# Minibinder variants against a putative thymidylate synthase

A tryptophan on a strand, beside a helix bearing hydrophobic and charged side chains, marked the binding site on this putative thymidylate synthase from Stappiaceae. All structures and outcomes here were computed, and none was checked by experiment.

Target: MLEISTPATLLDMAELGGGKTRVHWAILREMRDGGKTWAFRNEGELIGIAGLYPITGDAWEAWFNLKPEMGGHLDQMFRAIRLTLQSGDYPEIIVICTSRAGKIMARRMGFSFAETCDAGEIWKWVKSSEAVAATRQQPSQKRTRKSNSAAV

Starting 92-residue minibinder: MLEELLKKLKKAEKSDKTNKVSSVFKRVKFSAFKEGGKIYLEALYLNSKDPEADRFTSEINKDFLEGLVEFYNKPGSQIIKVAIYTVEKFMN

The two are predicted to dock like this:
């Protein structure tokens, strides 16, 4: 059974973050203390850490470090992440994806492709996407987009 | 990336370069510098109540670069990217 705790402890960050030097440790500490973090366990074993770190504007950057053992728990993890993001105060979240596996995971967590940059692909999660879906029953917004929808 | 950084490190260790290079991201300032023939990276928290307690310094050696590059490839965190950028800029 997947167990989730917040925040990730400094020991959790060290174990999966690989901080072997004082500066790397300081970076891991800042990611924990300056942001939001979670640890994932199965039967007491740490199998992942993840977090959100604030960036410019009202946006947050998502990051993950998952052990292979997480592979048997992905559905539980994705469900928990989607619920956590929806319930929190995160108007916009980005993640930079550099691999096909990363993009598949981002899509499963509710992110959508936004743009390409030098570091890879930027994928976004926007809280208003649920509000946009809810407002799709508002006739004025959805009915005026017939020509744009055909182009898209 | 790691292999290129290690080549630059060996070159920078033999260089007479003494210029300090700094980058800031959020409340952390990274500084790369050379002292006593060795190259260091410092992380300093800018809003600290006690700056001496929130200053961390590590030698930029093979183990240091391996750790940063490994973490850079996994989480995508901007703080790690700024740290690596500071190191690269110093060694160029």

In the starting model, the binder's strands lay along the target helix from R22 to E30, while its second and third helices reached toward target L28, M31 and E61. Each mutant was made from, and compared with, the best design so far, called the baseline. All mutations were in the binder.

## 1. F71→N

Given F71→N, the binder was predicted to bind about as well as before. The phenylalanine, in the second helix, had rested against target G17, L28 and M31, whereas the smaller, polar asparagine met H24 instead. The ring apparently added little in this setting. The baseline kept F71.

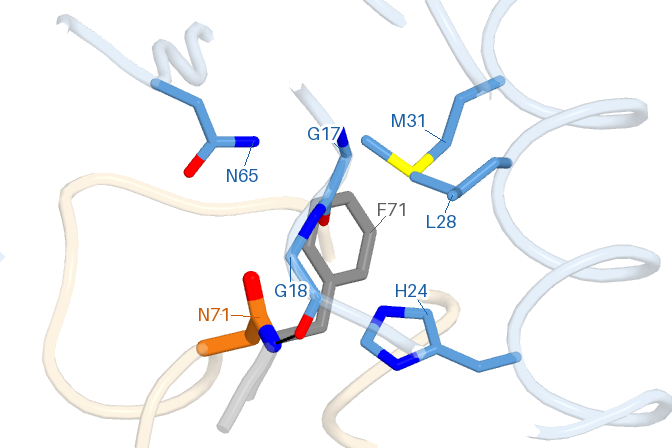
F71→N near target G17, H24, L28 and M31, with the old side chain gray, the new one orange and target residues blue. Throughout, dashed lines are the polar contacts of just the one model drawn; the text follows the consensus of the predictions, so the two can differ.

## 2. R27→Q

Taken on its own, R27→Q appeared to disfavor binding in the prediction. This loop arginine had lain against target E30 and formed a salt bridge with it. The mutant could not be placed reliably, so its contacts were unknown, but loss of the charge pair was a plausible cause. R27 stayed.

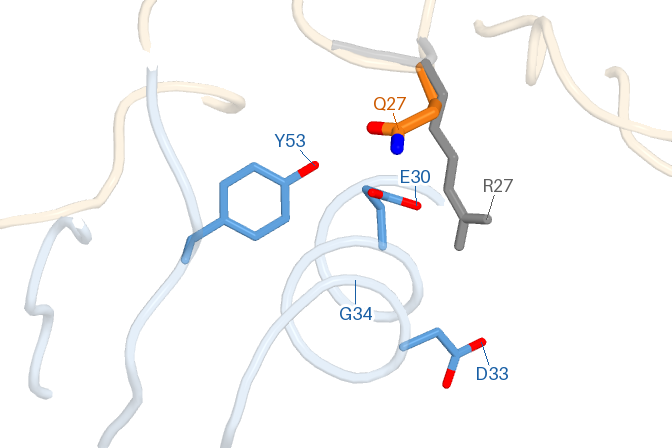
R27→Q, laid onto the earlier design's pose, near target E30, D33 and Y53.

## 3. F56→V

Weaker binding was computed for F56→V. From the fourth strand, the ring had covered target R22, A26 and R29. Valine was probably too short to span that stretch of helix, although the mutant gave no dependable model in which to check this. F56 was retained.

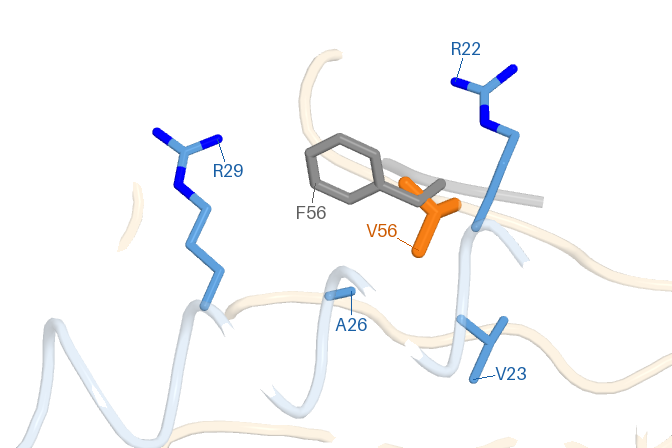
F56→V beside target R22, V23, A26 and R29.

## 4. P75→F

Against the baseline, P75→F had a large advantage in predicted binding. Proline, in the second helix, had only grazed target A62, W63 and F64. Phenylalanine settled among target G17, L28, M31, I49 and W63, suggesting that it filled a hydrophobic pocket between helices and strands. Removing proline may also have steadied the binder's helix.

Among other shifts, binder S58 gained a hydrogen bond to target T21, and binder F71 lost contact with target M31. This mutant became the baseline.

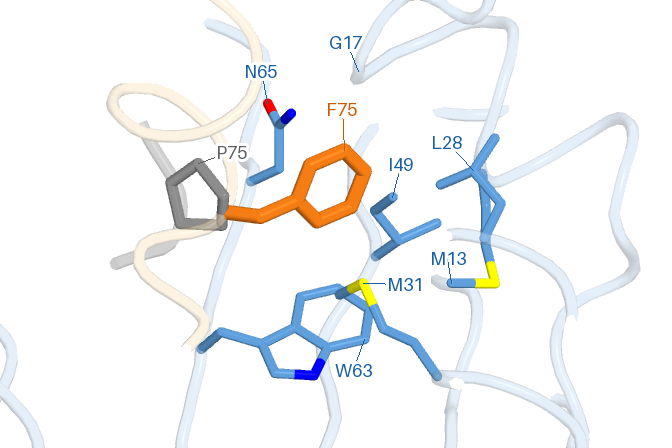
P75→F among target G17, L28, M31, I49 and W63.

## 5. D54→N/K74→L

With D54→N/K74→L, the binder was predicted to hold the target less firmly. Loop residue D54 had formed a salt bridge with target R29, while neutral asparagine found no lasting partner. In the second helix, leucine touched target G17 as lysine had, but binder F71 lost its own contact there. The missing salt bridge was a reasonable suspect, though the pair left the two effects unseparated. Neither mutation was kept.

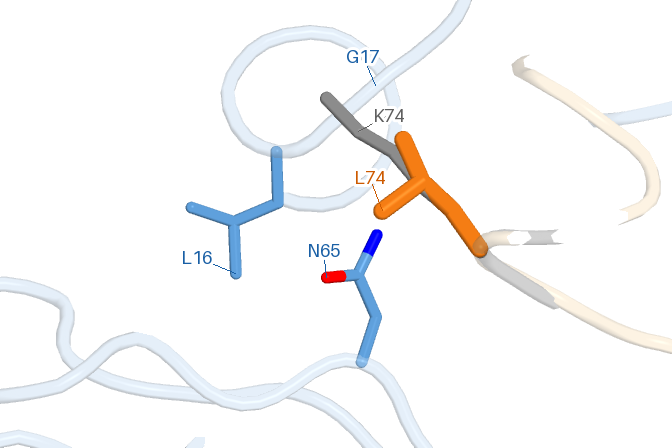
K74→L beside target L16, G17 and N65.

## 6. L68→Y

Given L68→Y, the binder was expected to bind far worse. In the second helix, L68 had made a backbone hydrogen bond to target H24, and tyrosine leaned against that histidine instead. Binder F64, F71 and S77 lost their contacts with target V23, G17 and M31, respectively. Such scattered losses suggested that the bulky ring displaced its neighbors. L68 stayed.

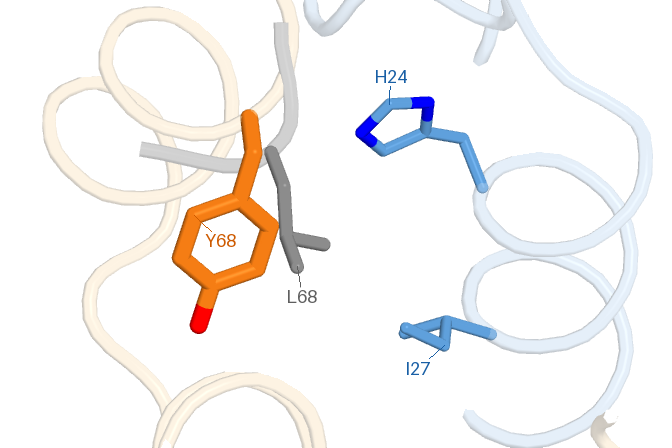
L68→Y next to target H24 and I27.

## 7. D54→M

On its own, D54→M strongly disfavored predicted binding. Methionine could not replace the salt bridge to target R29 and made no persistent contact, and binder Y45 also came away from that arginine. Both uncharged replacements at this position thus accompanied poorer results, consistent with a useful negative charge. The baseline kept D54.

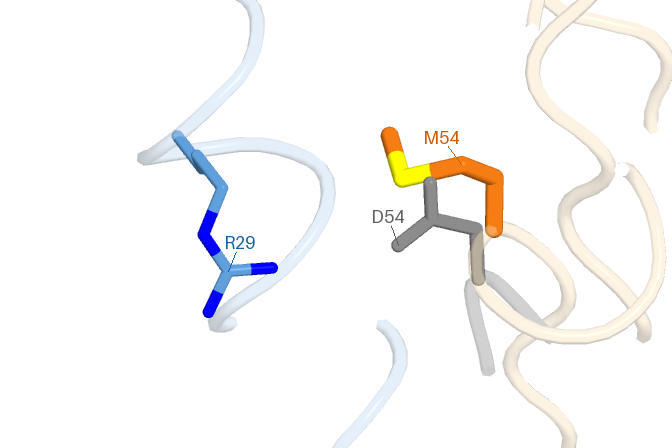
D54→M near target R29.

## 8. F71→M

Much tighter binding was computed for F71→M. Methionine kept the ring's contacts with target H24, I27 and L28 and gave up those with G17 and G18. Binder F64 gained a backbone hydrogen bond to target H24, binder L68 closed against the same histidine, and binder F75 reached target N65, although binder I80 left target I27.

A flexible hydrophobic chain may have let the second helix seat better now that F75 was nearby. The earlier asparagine was polar and had been tried before F75 was present. F71→M joined P75→F in the baseline.

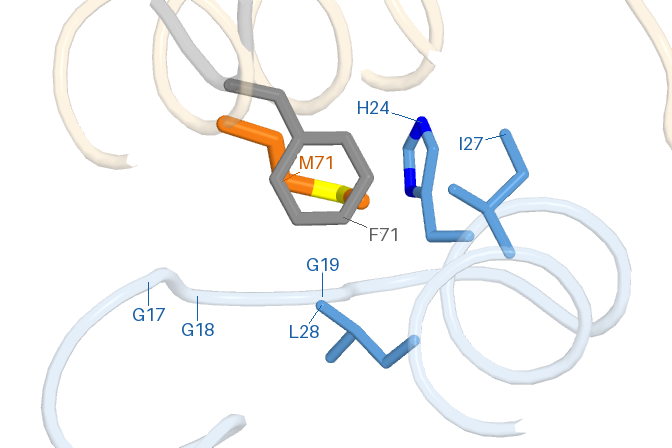
F71→M among target G17, G18, H24, I27 and L28.

## 9. I79→L

I79→L roughly tied with the baseline in predicted binding. This third-helix position stayed against target E30 and exchanged target M31 for I27, while binder S77 lost its hydrogen bond to target E61 and its contact with W63. The two similarly sized hydrophobic side chains seemed interchangeable here, and the baseline was unchanged.

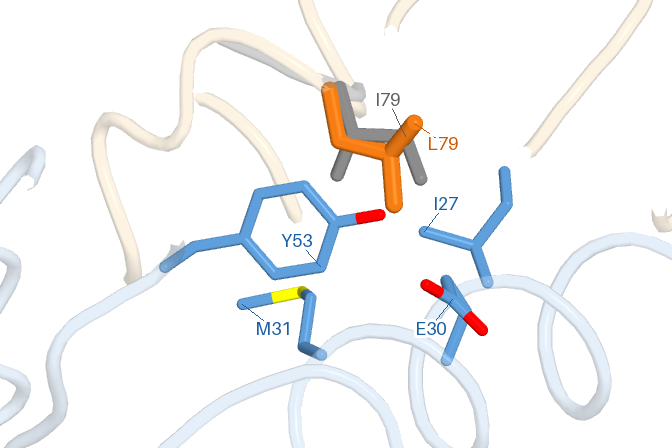
I79→L near target I27, E30, M31 and Y53.

## 10. F75→V

With F75→V, the modelled binder held the target about as firmly. Valine retained target G17, M31 and W63 but no longer reached M13, L28, I49 or N65, and binder M71 picked up target G19. Covering that part of the pocket with a smaller hydrophobic group was apparently enough. F75 remained in the baseline.

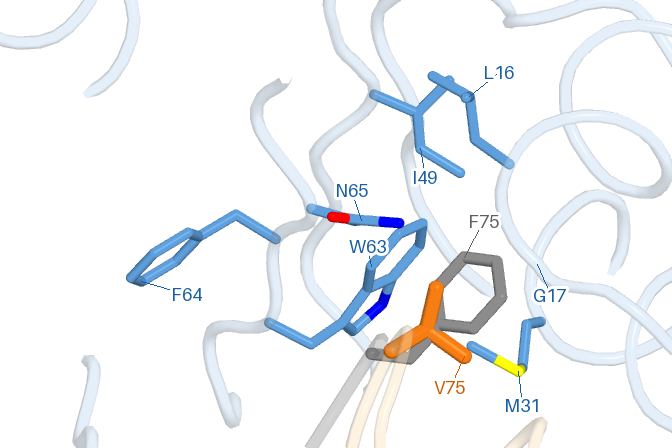
F75→V among target G17, M31, I49 and W63.

## 11. G67→Q

Given G67→Q, the binder was predicted to bind much as before. The second-helix glycine had scarcely reached target K20 and H24. Glutamine lay against both and hydrogen-bonded to the backbone of target G17, while binder L41 gained contact with target V23. The contacts did not explain why these additions brought no benefit. G67 stayed.

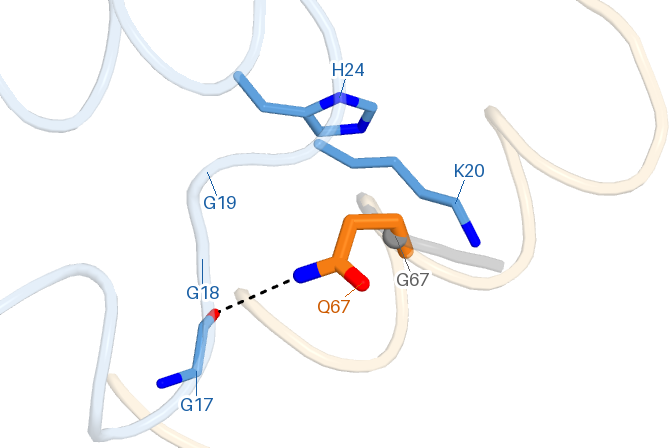
G67→Q beside target G17, K20 and H24.

## 12. F75→P

Taken alone, the reversion F75→P was heavily unfavorable for predicted binding. Proline touched target F64 and shared a backbone hydrogen bond with it, but the pocket contacts, including target L28, M31 and W63, disappeared. Binder S77 also lost target W63. Since the similarly small valine had been tolerated, proline's shape or backbone constraint probably mattered more than its size. F75 was kept.

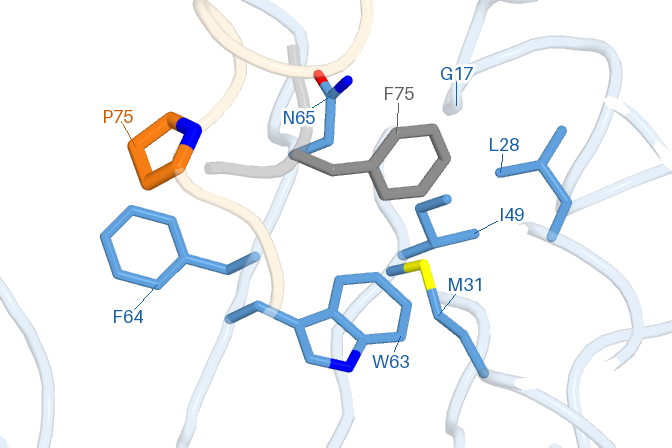
F75→P near target L28, M31, W63 and F64.

## 13. K26→G/I79→L

Tighter binding was computed for K26→G/I79→L. The loop lysine had rested on target Y53 and P54, whereas glycine only brushed Y53, and neighboring binder R27 gained a backbone hydrogen bond to that tyrosine. Leucine again traded target M31 for I27. Binder Y45, F56 and S77 lost contacts with target E30, R29 and E61, respectively.

I79→L alone had been neutral on this same baseline, which pointed to the glycine, either by itself or together with leucine. Its flexibility may have let the loop turn toward target Y53. Both mutations entered the baseline.

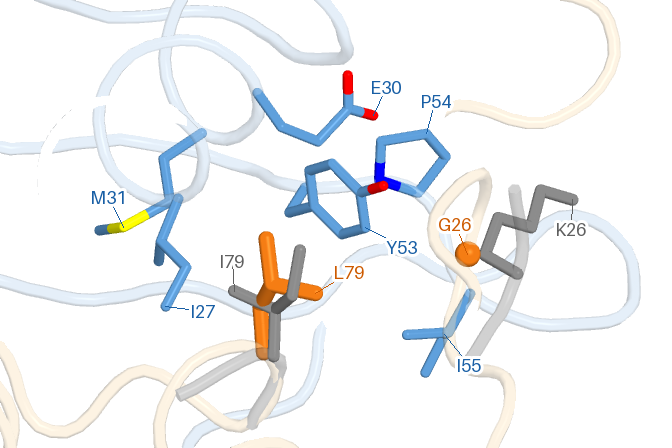
K26→G/I79→L with target I27, E30, M31, Y53 and P54.

## 14. F30→S

Between F30→S and the baseline, predicted binding favored the baseline by a wide margin. The second-strand phenylalanine had covered target I27, but serine made no stable contact. Binder Y45 lost its hold on target A26, and the hydrogen bond from binder R27 to target Y53 vanished. Gains elsewhere, including a salt bridge from binder E70 to target K20, apparently could not make up for the hydrophobic ring. F30 stayed.

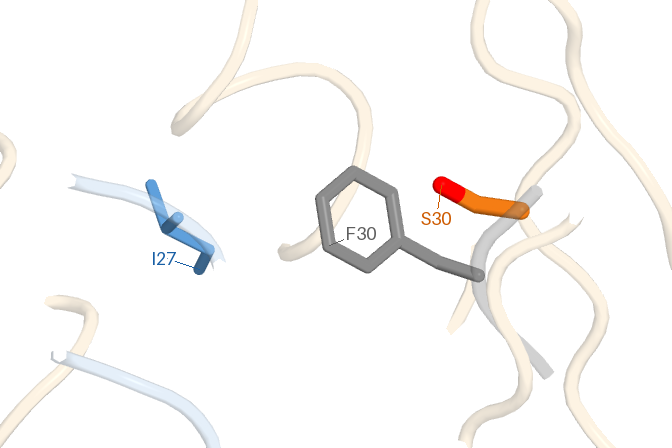
F30→S next to target I27.

## 15. T57→D/K74→S

With T57→D/K74→S, the binder's predicted hold on the target weakened. Position 57, in the fourth strand, only skimmed target R22 and V23 in either form. Serine replaced the glancing contacts of K74 with a hydrogen bond to the backbone of target L16 and another from its own backbone to target N65. These contacts did not account for the decline, and neither mutation was tested alone. Both were dropped.

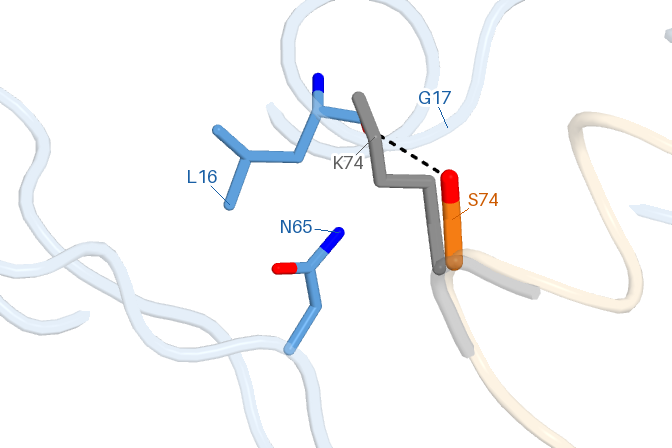
K74→S beside target L16, G17 and N65.

## 16. S77→D

Given S77→D, the binder was expected to bind much more weakly. This loop position still lay against target M31 and W63, but aspartate brought a negative charge close to target E61. Repulsion, and perhaps the cost of stripping water from a charge beside hydrophobic residues, likely outweighed a new contact between binder F75 and target I49. S77 was retained.

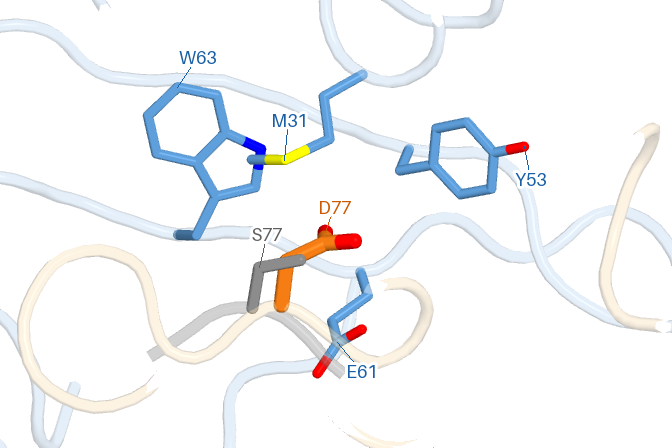
S77→D among target M31, Y53, E61 and W63.

## The best design and what the target favored

The best design carried K26→G/F71→M/P75→F/I79→L. It ranked far above the start, and its interface was predicted with confidence.

Final sequence: MLEELLKKLKKAEKSDKTNKVSSVFGRVKFSAFKEGGKIYLEALYLNSKDPEADRFTSEINKDFLEGLVEMYNKFGSQLIKVAIYTVEKFMN

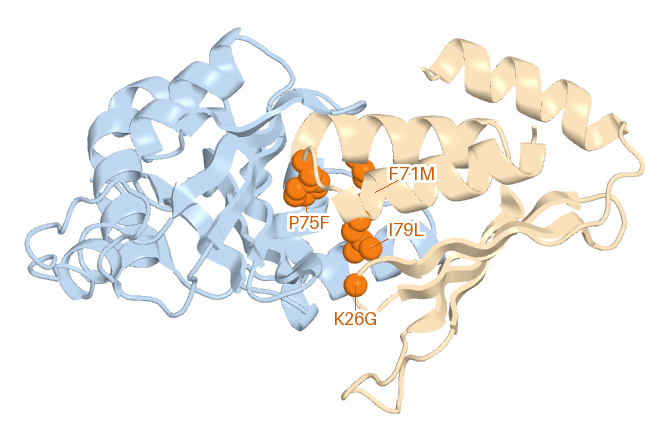
The final complex, with the target pale blue, the binder pale orange and side chains that differ from the start as orange spheres.

The predictions favored hydrophobic coverage of the target helix and the pocket beside target W63. On the binder, that meant phenylalanine or valine at 75, methionine at 71 against target H24, I27 and L28, and phenylalanines at 30 and 56 over target I27 and A26, respectively. Glycine at 26 was favored in combination with leucine at 79.

They also favored complementary charges, with binder R27 facing target E30 and binder D54 near target R29, although the latter salt bridge was not among the final model's contacts. The binder changes they argued against were proline at 75, a bulky tyrosine at 68, small side chains at 30 or 56, loss of charge at 27 or 54, and an acid at 77 next to target E61.